GMP synthase-like glutamine amidotransferase: problems in binder design

The target is GMP synthase-like glutamine amidotransferase from Cocleimonas, possibly one domain of it: MEIRIGILQCDHVADDLIKDHGDYQDMFTDLVLSQDDEIEISVYDLTADQFPIDLNACDGYIITGSKFSAFEDIPWIHKAKDLVKDLYQAQIPTVGICFGHQLIAEALGGKVERATDKGWGVGVHQWQIKNQQEWMKKNPLESISMRASHQDQVVEMPKDATLIAGSDFCPIAGFQLNSVVTFQGHPEFSKEYLETLITNRLDRIGENTTNAAIESLKKEVDGKTVGSWMVDFIKNSRA

The starting binder, a 66-residue minibinder and the first reference, is: QKLNIPERVIARETLAVLNAEKDFLRGQIRQLEAEGGSPELIEELEEQKQEVREKMAAILALYFAN

The two are predicted to dock like this:
Amino acid sequence: MEIRIGILQCDHVADDLIKDHGDYQDMFTDLVLSQDDEIEISVYDLTADQFPIDLNACDGYIITGSKFSAFEDIPWIHKAKDLVKDLYQAQIPTVGICFGHQLIAEALGGKVERATDKGWGVGVHQWQIKNQQEWMKKNPLESISMRASHQDQVVEMPKDATLIAGSDFCPIAGFQLNSVVTFQGHPEFSKEYLETLITNRLDRIGENTTNAAIESLKKEVDGKTVGSWMVDFIKNSRA
Amino acid sequence: QKLNIPERVIARETLAVLNAEKDFLRGQIRQLEAEGGSPELIEELEEQKQEVREKMAAILALYFAN
Repeated sequence: MEIRIGILQCDHVADDLIKDHGDYQDMFTDLVLSQDDEIEISVYDLTADQFPIDLNACDGYIITGSKFSAFEDIPWIHKAKDLVKDLYQAQIPTVGICFGHQLIAEALGGKVERATDKGWGVGVHQWQIKNQQEWMKKNPLESISMRASHQDQVVEMPKDATLIAGSDFCPIAGFQLNSVVTFQGHPEFSKEYLETLITNRLDRIGENTTNAAIESLKKEVDGKTVGSWMVDFIKNSRA
Repeated sequence: QKLNIPERVIARETLAVLNAEKDFLRGQIRQLEAEGGSPELIEELEEQKQEVREKMAAILALYFAN
């Protein structure tokens, strides 16, 4: 089935890192094409007010990560929450990653907080799959290991959402509510990009957390499987 | 067969070129199909597109290898 996926870009890789790692839309494009190279990609830079005009121009959407918090009082974030509500009302498949996971939660009645007491979720983290879904059926897993870099957490899911993934540290690491699916982790990050982010943020993260996060990068991750789930979710929703 | 950073940059740049070629070939095929064009020409373009896709798949496999 030929489909078009819209990448809703909510941030940019820093200027001095883009040459080595690409931008977030490049990372998601490569992940999606690795699952099905016949998928067509449209990119919308929400931070530059480039919002989709016709929501049905794409068969589904992926919302990227961002350095911003989903609860910030910033015009493009408010507009992005309205877009999430419009996509949800139209039942257009939407996948949220990291900030996108948090943005969807905030837009649909959940709650996001800075995890001040817990601190950064950074490095490779393992989350248990709490509820298997149809879009996982081709590549089922009981747990996922994912690259993570976040200060905020979803602390309340939207009403009637199904918990997909979680851990003691991040109890809501993924959820589904009808046409939306979300994950706190980054299937699109390379080891090298996350290592660079962790190293560059040493002063903010702290030495002990940084060292543990760097050590964790030796672990294998399930990013390819999560990529397959994202694509299968969008395809199954349009079938 | 993990790619280092310079190798990943080259791979990504090559993928972008190949993906643009794939999309161009797909557009040509769609137009010929809509116009009732030659089945033989459509098949030739499909073969060219498949060669591009095979190159992309090889690079993507290396790119996402551990």

Nothing here has been measured in a laboratory: the structures are modelled, and each effect is called from the interface score of a structure prediction model.

1. Problem: R53 sits in the binder's second helix. The substitution R53->E replaces a long, positively charged side chain with a shorter, negative one. How does the variant compare with the reference?
Solution: It comes out far behind in the prediction, so the reference keeps R53. In the reference, R53 lies against the target's D37 and E38 and forms salt bridges with both. The model finds no dependable placement for the variant, so no new contacts can be read. A likely reason is charge: a glutamate here would face two acidic residues with a negative charge of its own.

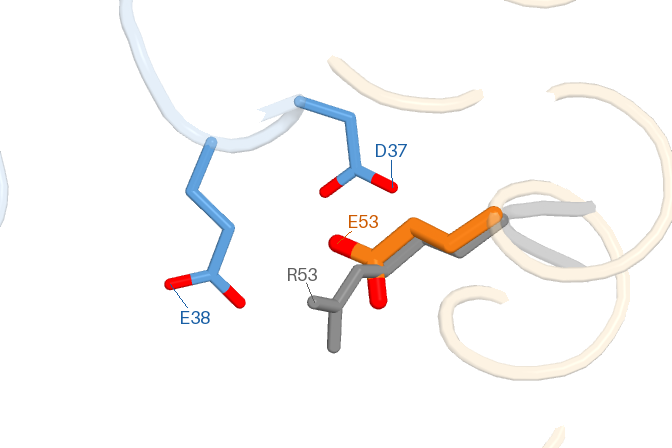
Close-up of R53->E laid onto the earlier design's pose, with the old side chain gray, the new one orange and the target's D37 and E38 blue. In every panel, a dashed line is a polar contact in that particular model; the text counts only contacts that most of the models share.

2. Problem: L60 lies near the end of helix 2. L60->W exchanges a mid-sized greasy side chain for a large aromatic one. Does the modelled interface gain or lose?
Solution: The modelled interface improves, and the variant becomes the new reference. L60 touches L33 and S34 on a target helix; W60 keeps both and reaches D30 as well. Nearby, the binder's Y63 gains a hydrogen bond to D30, while R12 gives up its packing against H21 and G22. The larger hydrophobic surface of tryptophan probably helps, since it covers more of this helix.

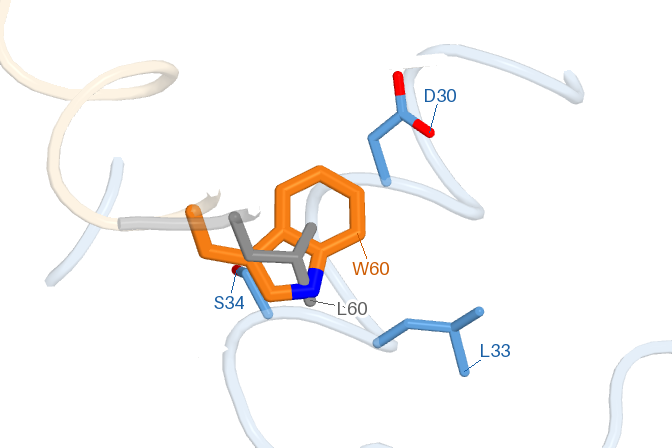
Close-up of L60->W, with the target's D30, L33 and S34.

3. Problem: R12 is in the binder's first helix. R12->N puts a short, neutral, polar side chain where a long, positive one was. What becomes of the prediction?
Solution: By the score the variant is greatly inferior, and R12 stays in the reference. There, the arginine forms a salt bridge with the target's D30 and a hydrogen bond to the backbone of H21. With asparagine, the model no longer commits to a binding arrangement. Asparagine can still hydrogen-bond, but it is shorter and has no charge to offer D30, which may be what the interface misses.

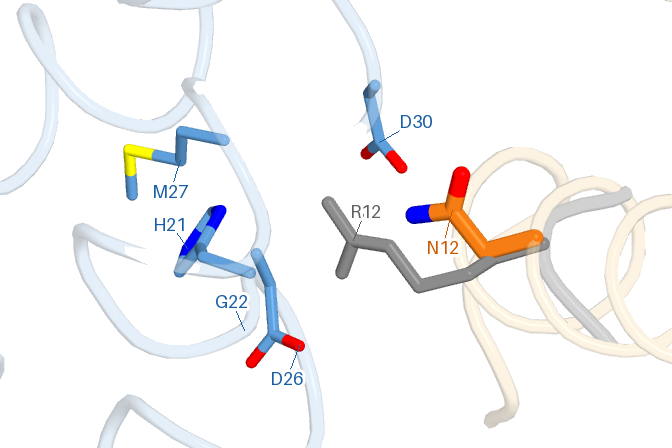
Close-up of R12->N laid onto the earlier design's pose, with the target's H21, G22, D26, M27 and D30.

4. Problem: I5 stands at the start of helix 1. I5->F trades a branched aliphatic side chain for an aromatic ring. Is the difference felt?
Solution: Hardly: the two designs are level in the prediction, and the reference is left unchanged. I5 rests on the target's D20 and E192, and F5 keeps both while adding H21. Elsewhere, K2 gains a salt bridge with E220 and R8 one with E192, but R12 loses its salt bridge with D30 and Y63 its hydrogen bond to the same residue. Both side chains are hydrophobic, which may be why the position accepts either, and the gains and losses around it seem to offset each other.

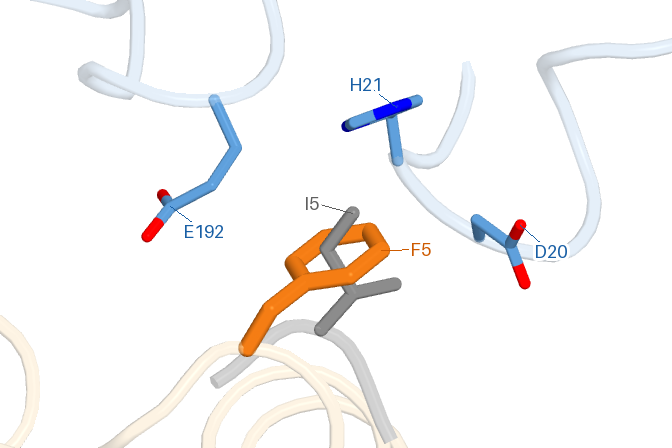
Close-up of I5->F, with the target's D20, H21 and E192.

5. Problem: Position 60 comes up again, now holding tryptophan. W60->F keeps an aromatic side chain but makes it smaller. Which ring does the model prefer?
Solution: Phenylalanine comes out ahead in the prediction, and F60 enters the reference. The listed contacts don't say why: W60 and F60 both lie against D30, L33 and S34, and nothing else changes. One possibility is that the smaller ring fits the same patch with less crowding.

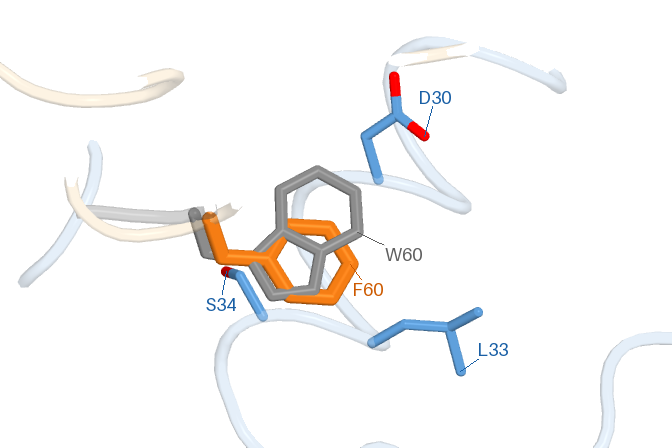
Close-up of W60->F, with the target's D30, L33 and S34.

6. Problem: N19 sits midway along helix 1. N19->R replaces a short, neutral side chain with a long, positive one. Does the longer reach pay?
Solution: It does, for the variant is superior by the score and becomes the reference. N19 makes only marginal contact with the target's L33 and D37, whereas R19 lies firmly against L33. The neighbours shift too: K22 gains a salt bridge with E38, I5 reaches H21, R26 loses a hydrogen bond to the backbone of E38, and R30 loses its salt bridge with E40. Added length and a positive charge on a side of the target rich in acidic residues plausibly account for the gain.

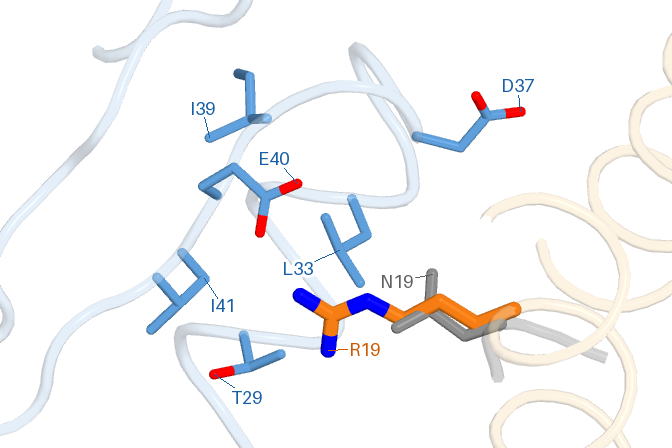
Close-up of N19->R, with the target's T29, L33, D37, I39, E40 and I41.

7. Problem: R53, in helix 2, is tested a second time. R53->K keeps the positive charge but changes the group that carries it. Is the charge enough?
Solution: Apparently not, as the modelled interface deteriorates severely and the reference retains R53. In the current reference this arginine packs against D37 and E38 and holds a salt bridge with D37. With lysine, as with glutamate earlier, no trustworthy pose emerges. Charge alone therefore cannot explain what R53 does. Arginine's broader charged group may matter, though without a pose the contacts cannot confirm it.

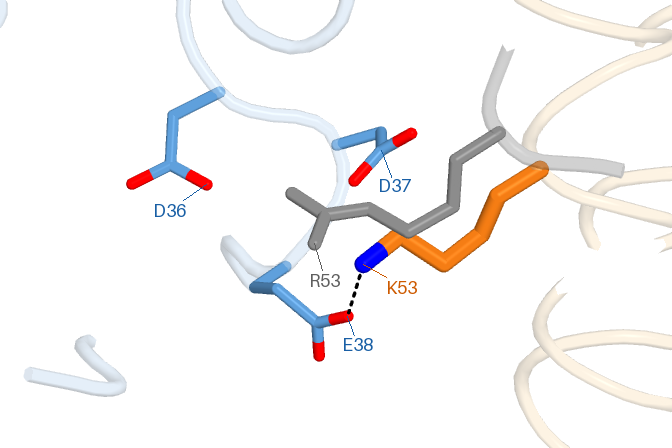
Close-up of R53->K, with the target's D36, D37 and E38.

8. Problem: R12 in helix 1 is changed again. R12->D reverses the charge and shortens the side chain. What does the model make of it?
Solution: The variant falls far behind in the prediction, and the reference stands. R12 bonds to the backbone of the target's H21, packs on D26 and forms a salt bridge with D30. The variant gets no reliable placement. Aspartate would bring a negative charge towards D26 and D30, so repulsion is a reasonable inference, on top of the lost positive charge that asparagine also lacked.

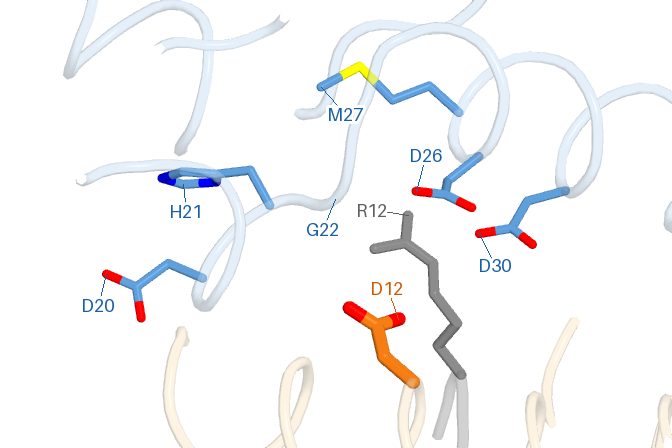
Close-up of R12->D, with the target's D20, H21, G22, D26, M27 and D30.

9. Problem: F60, near the end of helix 2, becomes tyrosine. F60->Y keeps the ring and adds a hydroxyl group. Does the polar addition help?
Solution: It is inferior by the score, and F60 stays. Y60 still touches D30, L33 and S34, so its own contacts look intact. The visible loss is next door, where Y63 drops both its hydrogen bond to D30 and its packing there; a new backbone hydrogen bond between N66 and the target's K224 does not make up for it. The extra polar group may simply suit this partly greasy patch less well.

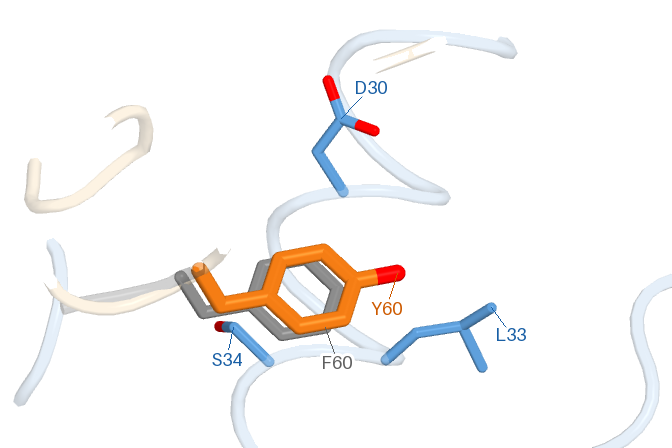
Close-up of F60->Y, with the target's D30, L33 and S34.

10. Problem: F64 lies close to the binder's C-terminus, in helix 2. F64->K swaps an aromatic ring for a flexible, positive chain. Can charge stand in for the ring?
Solution: No; the modelled interface becomes much worse, and the reference is kept. F64 packs against D30, L31 and S34 of the target, while K64 retains only a slight touch on S34. R26 and R30 gain polar contacts with E38 and E40, but R12 loses its salt bridge with D30. The lost hydrophobic contact is the likeliest cause, even with an acidic residue nearby.

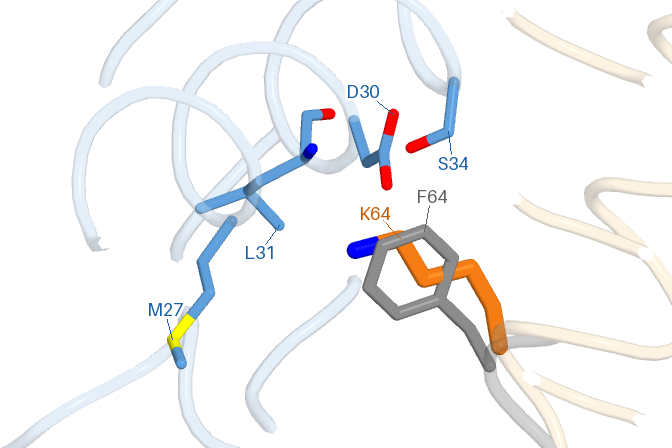
Close-up of F64->K, with the target's M27, D30, L31 and S34.

11. Problem: L3 is in the loop before helix 1. L3->K replaces a greasy side chain with a positive one. Does it matter so near the end of the chain?
Solution: It does, since the variant comes out behind in the prediction and the reference is unchanged. L3 makes only a faint contact with the target's E192, and K3 makes no lasting contact at all, despite its opposite charge. Y63 also loses its hold on D30, and F64 its contact with L31. So small a local change does not explain the result well.

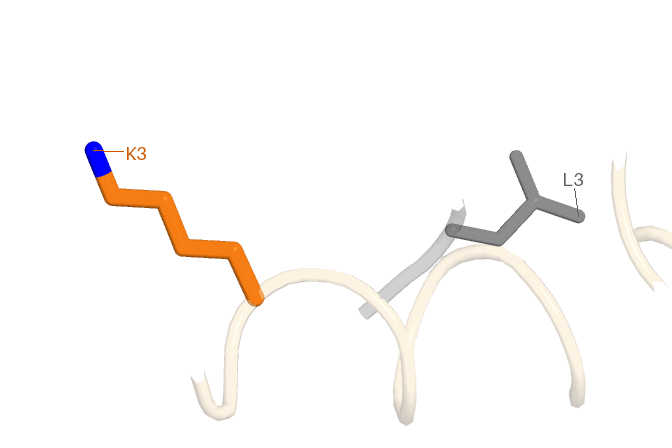
Close-up of L3->K, with the old binder laid onto the new pose and no target residue near enough to be drawn.

12. Problem: Y63 neighbours F64 in helix 2. Y63->R gives up an aromatic ring for a long, positive side chain. Which serves better?
Solution: Tyrosine does: the arginine variant is inferior by the score, and the reference holds. Y63 packs on the target's D30 and hydrogen-bonds to it. R63 leaves D30 and bonds to the backbone of E188 instead. R8 gains a salt bridge with D20, but I5 loses its contacts with H21 and E192. Losing the ring's contact at D30 probably costs more than the new bond returns.

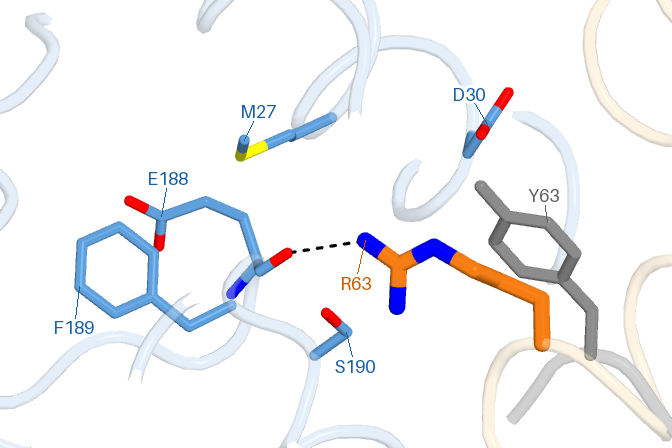
Close-up of Y63->R, with the target's M27, D30, E188, F189 and S190.

13. Problem: R12 now becomes histidine. R12->H keeps a polar side chain that can carry some positive charge, but a shorter one. Is that close enough?
Solution: The prediction says no, by a wide margin, and R12 remains. H12 rests on G22 and D26, without the arginine's salt bridge to D30 or its hydrogen bond to the backbone of H21. R19 takes up a salt bridge with D30, yet K22 loses its contacts with D37 and E38. Like asparagine and aspartate, histidine lacks arginine's length and full charge, which fits all three results.

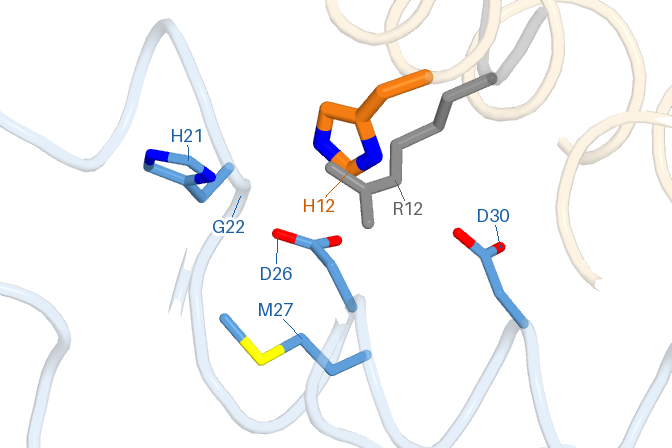
Close-up of R12->H, with the target's H21, G22, D26, M27 and D30.

14. Problem: R19, in the middle of helix 1, has its charge reversed by R19->E. What follows?
Solution: The variant ends up far behind in the prediction, and R19 is kept. Contact with L33 survives the change, so packing there is not the whole story. K22 loses its salt bridge with E38. A negative side chain among the target's acidic residues is probably unfavorable.

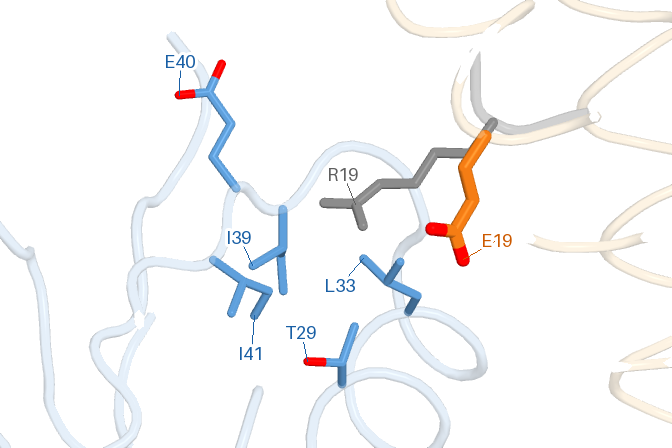
Close-up of R19->E, with the target's T29, L33, I39, E40 and I41.

15. Problem: K49 lies in helix 2, and K49->R exchanges one positive side chain for another. Does the model distinguish them?
Solution: Not noticeably; the variant matches the reference, which is retained. Both side chains form a salt bridge with the target's E38, and the only listed loss is R26's packing on E2. Equal charge probably explains the equal result.

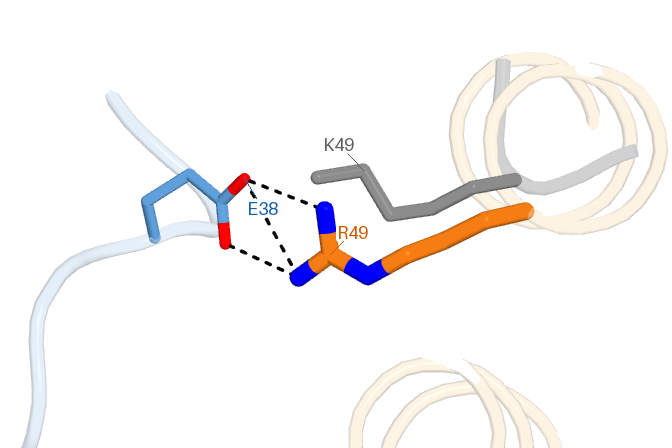
Close-up of K49->R, with the target's E38.

16. Problem: Y63 is replaced once more, this time through Y63->K. Can a lysine take over from the ring?
Solution: The modelled interface deteriorates, and Y63 stays. K63 does keep contact with D30 and even forms a salt bridge with it. Meanwhile R12 loses its own salt bridge with D30 and shifts its hydrogen bond from the backbone of H21 to that of K19. Perhaps the new charge only competes with R12 for D30, while the aromatic surface is lost.

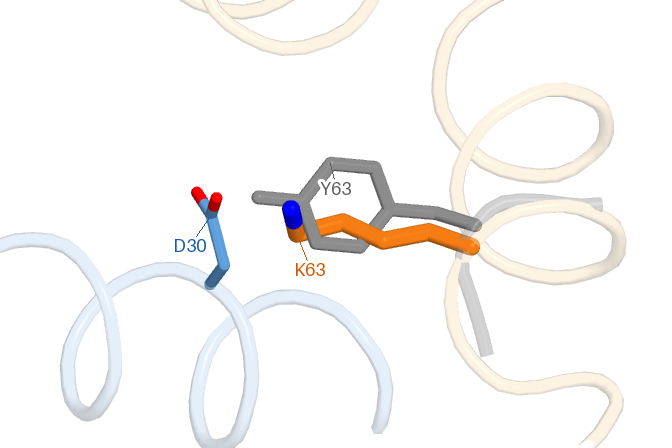
Close-up of Y63->K, with the target's D30.

17. Problem: R8 belongs to the first part of helix 1. R8->E turns its charge from positive to negative. How much depends on it?
Solution: A great deal, as the variant is far inferior by the score and the reference keeps R8. The arginine only grazes the target's S190 and E192, but E8 places a negative charge close to the negative E192. K22 also loses its salt bridge with E38. Repulsion at E192 is the natural inference.

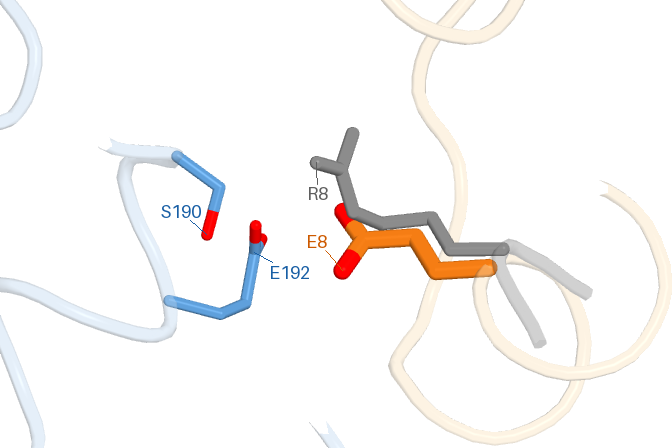
Close-up of R8->E, with the target's S190 and E192.

18. Problem: F64 is changed again, by F64->L, which keeps a hydrophobic side chain but removes the ring. Is greasiness sufficient?
Solution: Not fully: the variant comes out behind in the prediction, though not by the large margin seen with lysine, and F64 stays. L64 only brushes S34, losing the contacts with D30 and L31. The smaller side chain probably covers too little of the target's helix.

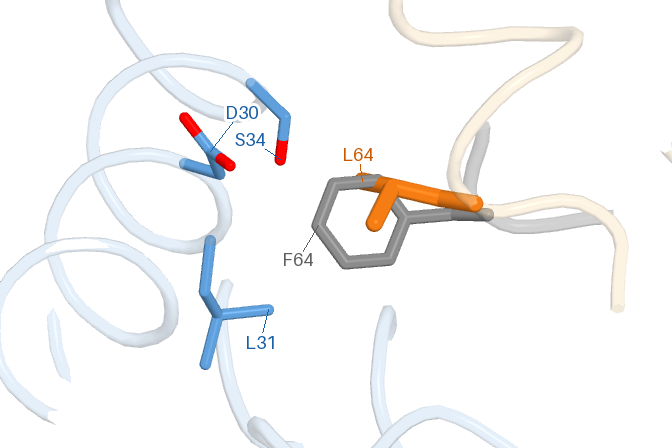
Close-up of F64->L, with the target's D30, L31 and S34.

The best design overall is the last reference, which differs from the start by N19->R and L60->F and is far ahead of it in the prediction: QKLNIPERVIARETLAVLRAEKDFLRGQIRQLEAEGGSPELIEELEEQKQEVREKMAAIFALYFAN

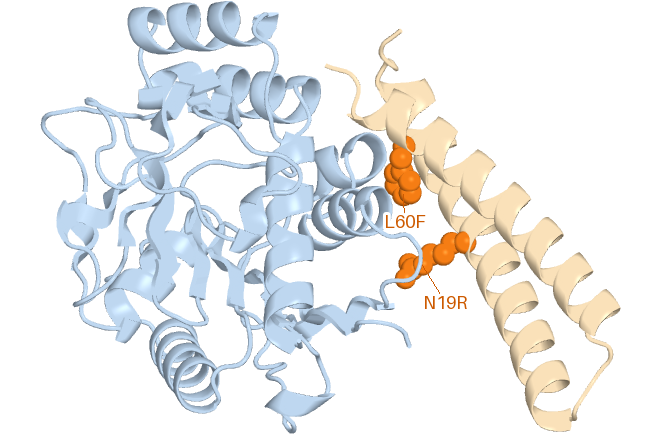
The whole final complex, with the target pale blue, the binder pale orange and the side chains that differ from the start shown as orange spheres.

What this target wants from a binder

The predictions favor two kinds of contact. Towards the end of helix 2, the target's D30, L31, L33 and S34 call for aromatic side chains. At position 60, phenylalanine is preferred to tryptophan, leucine and tyrosine; at 64, phenylalanine is preferred to leucine and, by more, to lysine; at 63, tyrosine is preferred to arginine and lysine, even when lysine reaches D30.

The target's acidic residues call for positive side chains. R12, which serves D30 and the backbone of H21, tolerates none of the three replacements tried. R53, beside D37 and E38, cannot be exchanged even for lysine, for reasons the models leave open. At position 19, arginine is preferred to asparagine and strongly to glutamate. K49 can be lysine or arginine, and position 5 accepts isoleucine or phenylalanine. L3 is best left alone, though its contacts don't show why.

What to avoid, on these predictions, is negative charge at positions 8, 12, 19 and 53, and the assumption that any positive side chain near an acidic residue will help. Whether any of these designs really binds is still unknown.